# Side-chain swaps in a minibinder against a DUF2489 domain-containing protein

The target was a DUF2489 domain-containing protein from Weeksellaceae.

Target sequence: MNKFELIKRDNIIKKMVSNSRAILTKQIDFVEGCFKMKVLIGNVTYIKPIDNIDLEIFSVFYHKMAFYPVGDEKEEYNKEFLEKLNLKIQLILDEFEKPILDKCEEIIKNSIF

Starting binder: MVEEFVRELVENYAYALGGRSAEERAERAHKVLRALGYEVDLRDLEEIAAGRRSPEGFKAVPERRLGPDVPLDPFSRRFLRRVMRLQ

Predicted starting complex, target first:
């Protein structure tokens, strides 16, 4: 890994920590924050994977949620159908919210590399 | 599996997008599937969007895995970017 890749990777890790804080403090919508984390993990992995913390939960959550509307995308949806989707979305959130928030705490408190 | 991914995409466009005609919803789905490299019959998508056919058994025949640059509306562009990260 060359000097430029090291600098880029370190900046991505800093963004992962900042995003974890934003999720924990509700400065970003929870699902949007998790989708951003998936992108950041993909970007860091392309350079060199993080191997001192298990981040798989963000990938699992992304695969379950990717086809559901986020934020203003819900405005394009039929309201009756959206109500049914929201029930399914809530079940996923009930399963994943606490474990994801715990992982965000771990990312902030530990040096990830 | 590719088939499940395509089915979920078709269901999203067929059932979810309100305020648009079945024909428009089918056309948007068709463009996204072409961008993903799938060749599908627009008439089949129109029947699904109109509710005359279930998407449950729908199958797309892949011609290419990489689709051409296809003009997409803003919703479809964002959606495509998101689902491309599944693979």
């Amino acid at each position: 890994m060359n000097k430029f890749e090291l600098i880029k990777r370190d900046n991505i890790i800093k963004k992962m920590v900042s995003n974890s804080r934003a999720i924990l403090t509700k400065q970003i919508d929870f699902v949007e924050g998790c989708f951003k984390m998936k992108v950041l993990i993909g970007n860091v992995t392309y350079i060199k994977p993080i191997d001192n913390i298990d981040l798989e939960i963000f990938s699992v959550f992304y695969h379950k949620m990717a086809f559901y509307p986020v934020g203003d995308e819900k405005e394009e949806y039929n309201k009756e159908f959206l109500e049914k989707l929201n029930l399914k979305i809530q079940l996923i959130l009930d399963e994943f919210e606490k474990p994801i928030l715990d992982k965000c705490e771990e990312i902030i408190k530990n040096s990830i590399f | 599996m590719v088939e499940e991914f395509v089915r979920e995409l078709v269901e999203n466009y067929a059932y979810a997008l309100g305020g648009r005609s079945a024909e428009e919803r089918a056309e948007r789905a068709h463009k996204v599937l072409r961008a993903l490299g799938y060749e599908v019959d627009l008439r089949d998508l129109e029947e699904i969007a109109a509710g005359r056919r279930s998407p449950e058994g729908f199958k797309a025949v892949p011609e290419r895995r990489l689709g051409p640059d296809v003009p997409l509306d803003p919703f479809s562009r964002r959606f495509l970017r998101r689902v491309m990260r599944l693979q």

Every structure here, and the effect of every swap, was computed by prediction rather than measured.

## N12->Q, L17->I and L86->V

We began with three conservative swaps in the binder: N12->Q in helix 1, L17->I in the following loop and L86->V in helix 4. Predicted binding was essentially unchanged. Q12 kept asparagine's hydrogen bonds to the target's Y77 and F67 backbone, though it no longer rested against Y77. I17 held target Y77 but let go of E76, and the shorter V86 reached target Y62 and H63 but not A66 or F67. The starting design remained the running best.

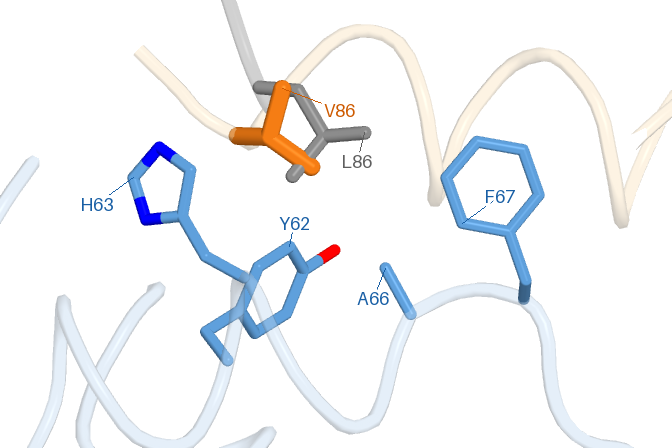
L86->V, with the old side chain gray, the new one orange, and target Y62, H63, A66 and F67 blue. The close-ups each come from a single predicted structure, whose polar contacts are dashed; only those that persist from model to model count as bonds in the text.

## L17->V, R20->W and F79->Y

This mutant combined L17->V and R20->W in the loop with F79->Y in helix 4, and predicted affinity fell. L17 had lain against target E76 and Y77, R20 had formed a salt bridge with E76, and F79 had touched target F67. Tryptophan cannot replace that charge, but the mutant had no reliable placement, so the cause stayed open.

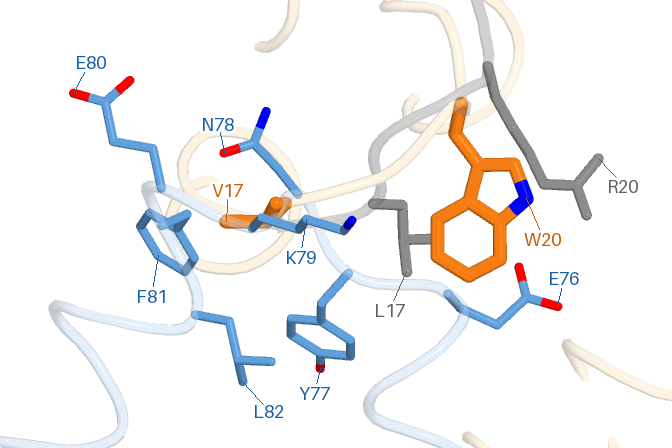
L17->V and R20->W, laid onto the earlier pose, near target E76, Y77, N78 and F81.

## E8->D, N12->Y and R82->M

Together, E8->D and N12->Y in helix 1 and R82->M in helix 4 were computed to be unfavorable. Binder R82 had paired with target E73 and hydrogen-bonded to the backbone of A66 and Y68, jobs that methionine's side chain cannot do. Both helix 1 swaps also altered neighbors of target F67, and the modelled complex was too uncertain to separate these effects.

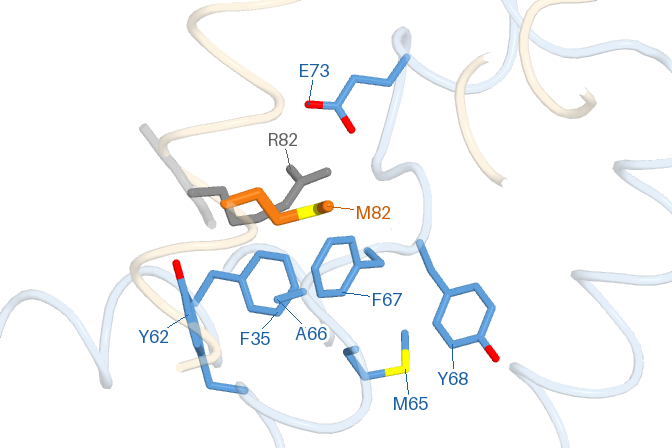
R82->M, laid onto the earlier pose, among target F35, Y62, A66, Y68 and E73.

## L17->Y, G18->V and L86->F

Predicted binding was reduced by L17->Y and G18->V in the loop with L86->F in helix 4. All three added bulk, and no dependable arrangement emerged. Binder G18 had made a backbone hydrogen bond with target E76, perhaps in a conformation that valine adopts poorly.

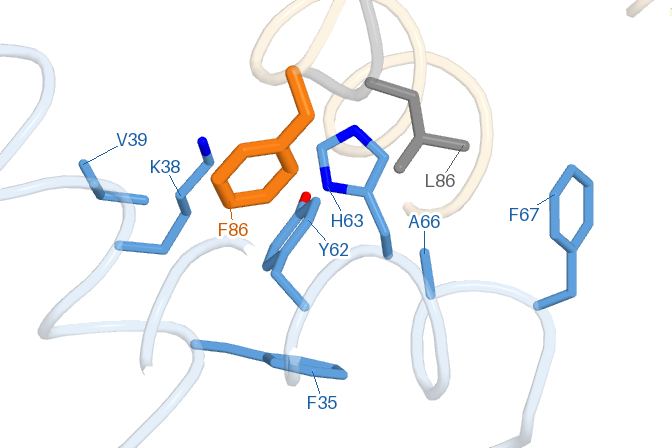
L86->F, laid onto the earlier pose, beside target Y62, H63, A66 and F67.

## R82->K

On its own, R82->K in helix 4 was predicted to be damaging. The binder lost its well-defined position even though the positive charge remained. Arginine had lain against target F35, Y62 and A66 while engaging both E73 and the target backbone. Its flat guanidinium group can serve several partners at once, and lysine's amine probably could not reproduce that geometry.

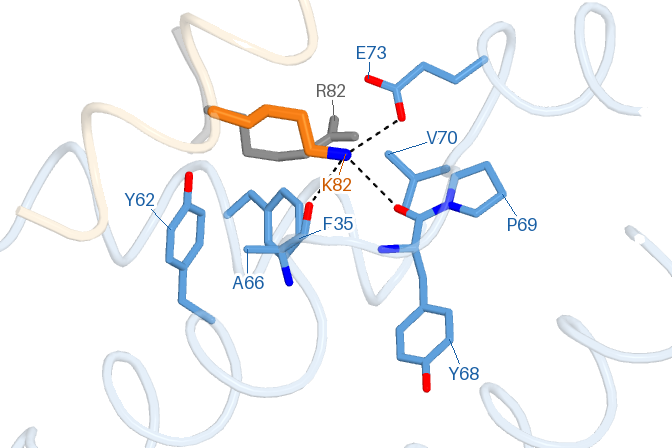
R82->K among target F35, Y62, A66, Y68 and E73.

## L17->Y

The loop swap L17->Y, now alone, gave a predicted loss. Its new contacts could not be trusted, but the ring may have been too large for leucine's place beside target E76 and Y77. Only isoleucine, which matches leucine in size, had appeared there in a tolerated mutant.

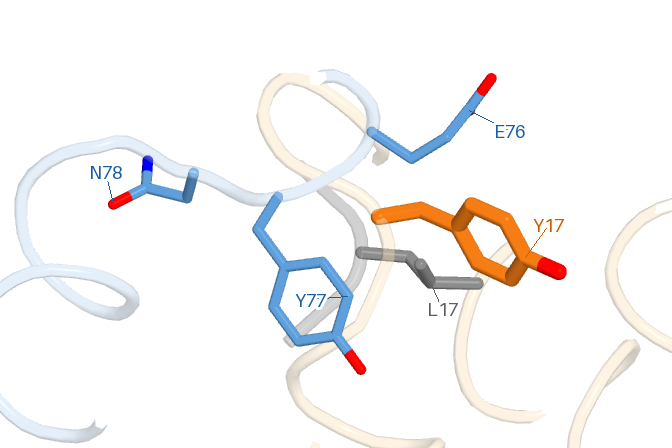
L17->Y beside target E76, Y77 and N78.

## L86->Q

With L86->Q, near the end of helix 4, predicted affinity fell. Leucine had covered a largely nonpolar patch formed by target Y62, H63, A66 and F67. The mutant found no clear binding mode. Since the smaller valine had been tolerated alongside other swaps, glutamine's polarity was the likely problem.

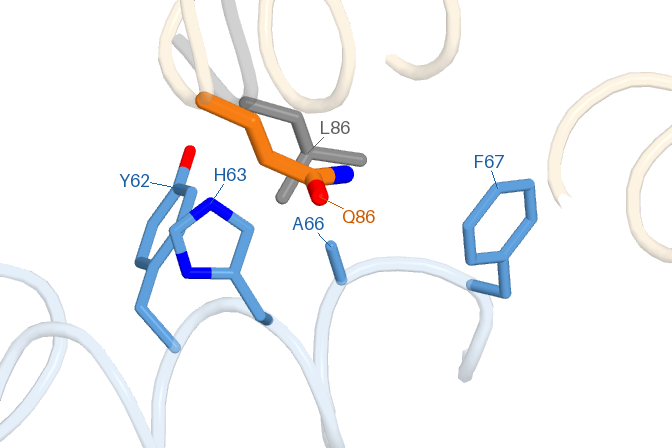
L86->Q facing target Y62, H63, A66 and F67.

## F79->V

F79->V, also in helix 4, was computed to be unfavorable. The binder's phenylalanine had met the ring of target F67, which a short, branched valine might not reach. That remained an inference, because the mutant's placement was uncertain. The starting design was still the running best.

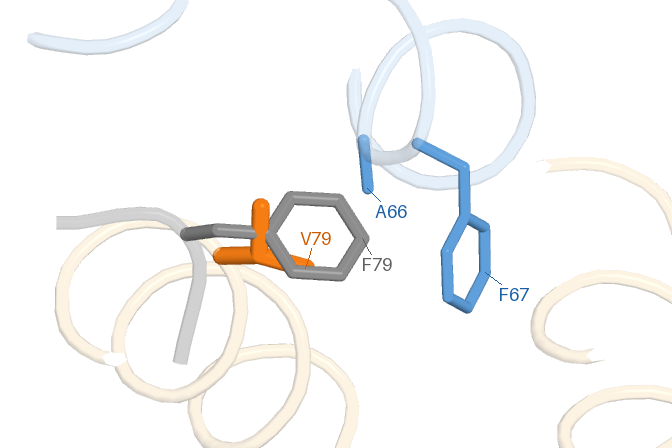
F79->V near target A66 and F67.

## N12->T

N12->T in helix 1 brought a large predicted gain and was carried forward into the running best. Asparagine had hydrogen-bonded to target Y77 and the F67 backbone, whereas threonine only grazed those residues. The contacts therefore did not explain the gain. Perhaps a compact side chain fitted more easily here, which would agree with the lack of benefit in mutants carrying the larger glutamine or tyrosine.

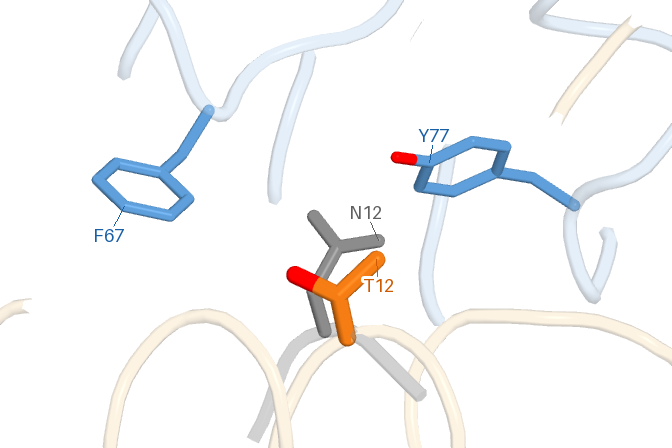
N12->T beside target F67 and Y77.

## E8->Q, Y15->H and A16->G

With E8->Q, Y15->H and A16->G, all in helix 1, predicted affinity rose, and the three swaps joined the running best. Q8 stayed against target F67 while shedding a negative charge, which may have suited a site containing acidic D72, E73 and E76. H15, like the tyrosine, only brushed target F81, and it also lightly met N78.

G16 gave up alanine's contacts with target Y77 and F81 but kept the backbone hydrogen bond to N78. Meanwhile, binder T12 settled against Y77. Smaller side chains may have let the helix sit closer, though no single swap could take the credit.

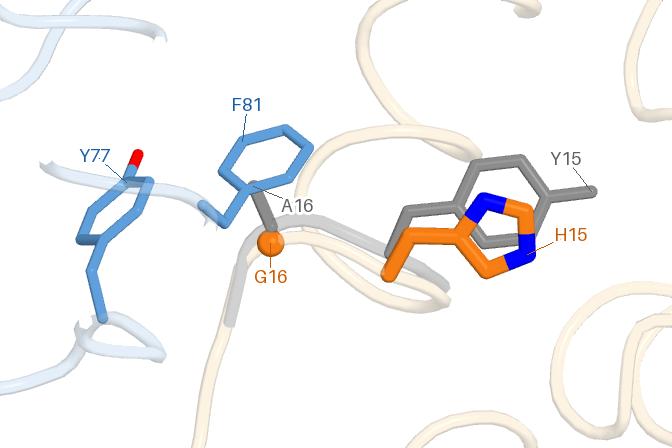
A16->G and Y15->H near target Y77 and F81.

## F75->A, R82->E and L86->F

Three helix 4 swaps, F75->A, R82->E and L86->F, were predicted to be severely damaging. Alanine removed a ring that had spanned target E73, E76 and Y77, and phenylalanine added bulk by target Y62 and H63. Glutamate put a negative charge where arginine had paired with E73. Repulsion was plausible, but there was no credible complex in which to see it.

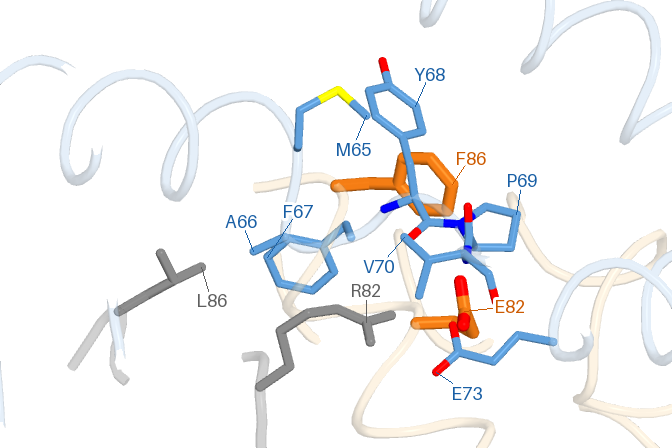
R82->E and L86->F, laid onto the earlier pose, near target A66, F67, Y68 and E73.

## E11->Y, F75->R and R85->M

Predicted binding was greatly reduced by E11->Y in helix 1 with F75->R and R85->M in helix 4. In the running best, binder E11 had leaned on target F81, and R85 on target V39 and Y62. Arginine at 75 might seem a match for target E73 and E76, but it cost the aromatic ring beside Y77. With the new geometry unresolved, any of the three could have been responsible.

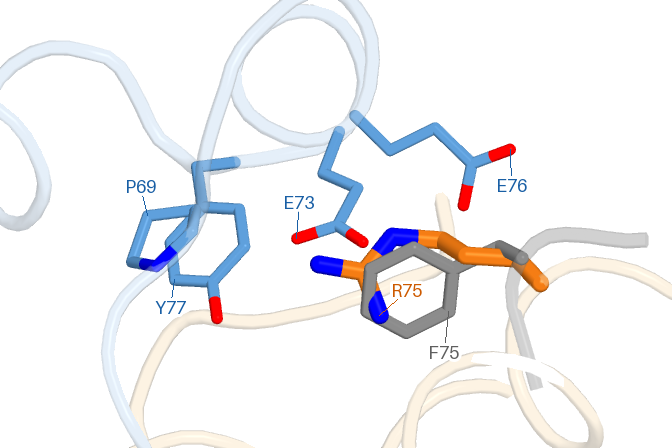
F75->R near target P69, E73, E76 and Y77.

## R28->F, V83->I and L86->I

Combining R28->F in helix 2 with V83->I and L86->I in helix 4 produced a large predicted loss. The first swap removed the charge behind a salt bridge to target E76. The others reshaped side chains lying against target A66 and F67, where shape may have mattered as much as hydrophobicity. The mutant could not be placed with any certainty.

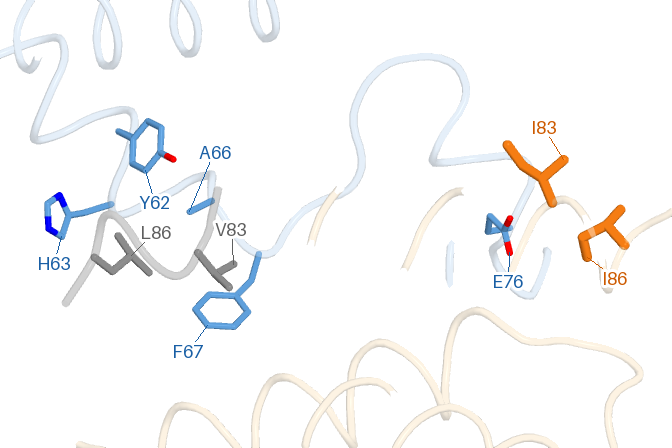
L86->I and V83->I, laid onto the earlier pose, near target Y62, H63, A66 and F67.

## Q8->K, H15->Y and R28->M

Predicted affinity fell sharply with Q8->K and H15->Y in helix 1 and R28->M in helix 2. Lysine brought a charge next to target F67, tyrosine restored the larger ring near target F81, and methionine could not form a salt bridge with target E76. No trustworthy structure showed which mattered, and the running best stood.

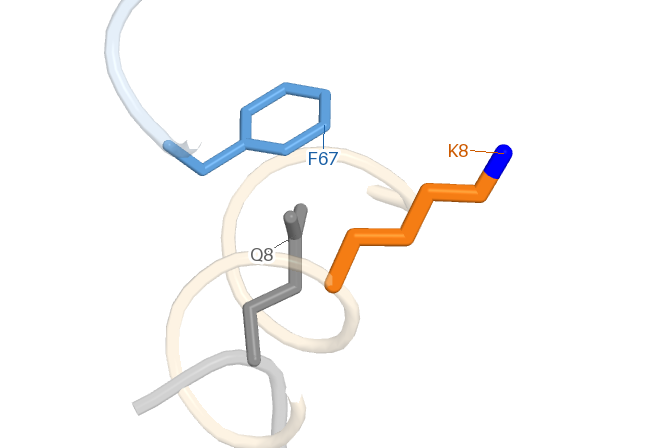
Q8->K beside target F67.

## H30->Y, F58->L and R85->P

The mutant with H30->Y in helix 2, F58->L in a loop and R85->P in helix 4 was predicted to be advantageous, and it became the running best. Binder positions 30 and 58 had no consistent target contact before or after. P85 merely skimmed target Y62 and lost V39. Proline usually disrupts helices, but probably cost little so near the chain's end.

Elsewhere, binder H15 came to rest on target F81, while R28 lost its salt bridge to target E76 and V83 lost touch with target A66. These contacts offered no clear explanation for the gain.

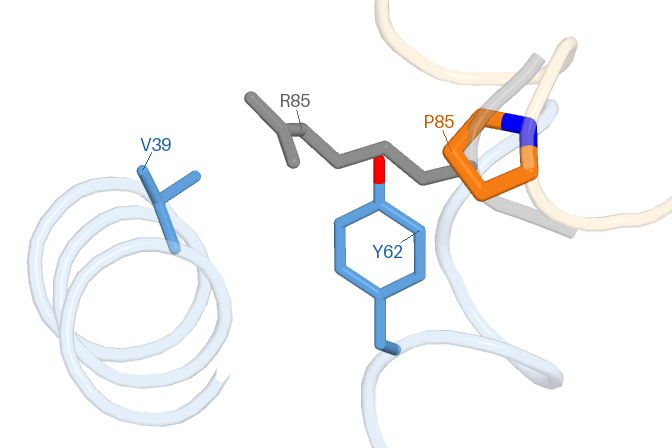
R85->P near target V39 and Y62.

## E11->A, G16->L and R78->N

E11->A and G16->L in helix 1, with R78->N in helix 4, were computed to be strongly unfavorable and were not kept. A11 lost its contact with target F81. L16 pressed against target E76 and Y77 but lost the backbone hydrogen bond to N78, and E76's backbone partner shifted from binder G18 to L17, suggesting a displaced loop. The binder's short, neutral N78 gave up the salt bridges to target D72 and E73. Both the shift and the lost charge pairing could have contributed.

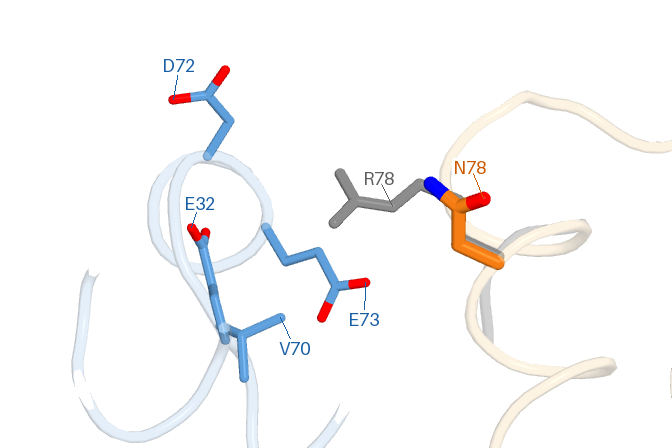
R78->N near target E32, V70, D72 and E73.

## The overall best and what the predictions favored

The best design carried E8->Q, N12->T, Y15->H, A16->G, H30->Y, F58->L and R85->P, and its predicted binding was greatly improved over the start.

Final binder: MVEEFVRQLVETYAHGLGGRSAEERAERAYKVLRALGYEVDLRDLEEIAAGRRSPEGLKAVPERRLGPDVPLDPFSRRFLRRVMPLQ

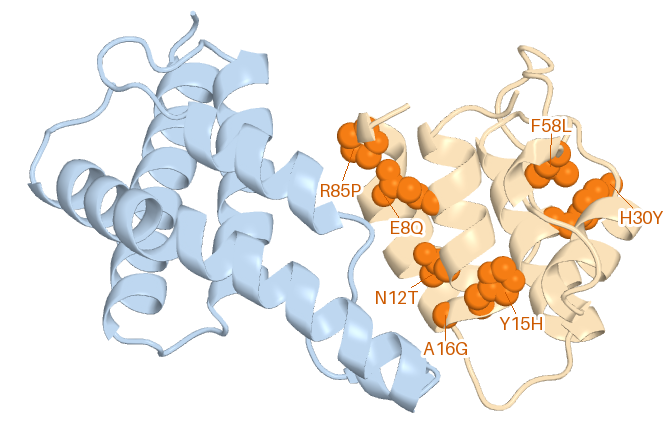
The final complex, with the target pale blue, the binder pale orange and the side chains changed from the start as orange spheres.

The predictions favored hydrophobic cover around target F67, supplied by binder F5, F79, V83 and L86, with L17 and F75 against target E76 and Y77. They also favored arginines facing the target's acids: R20 at E76, R78 at D72 and E73, and R82 at E73 and the nearby backbone.

In helix 1, compact residues fared best. Threonine at 12 had the clearest support, while Q8, H15 and G16 were supported only as a group. The binder's glycines at 16 and 18 made backbone hydrogen bonds to target N78 and E76.

Single swaps argued against lysine at binder position 82, tyrosine at 17, valine at 79 and glutamine at 86. Less directly, the combined mutants argued against enlarging either glycine, removing the ring at 75 or neutralizing the charge at 20 or 78.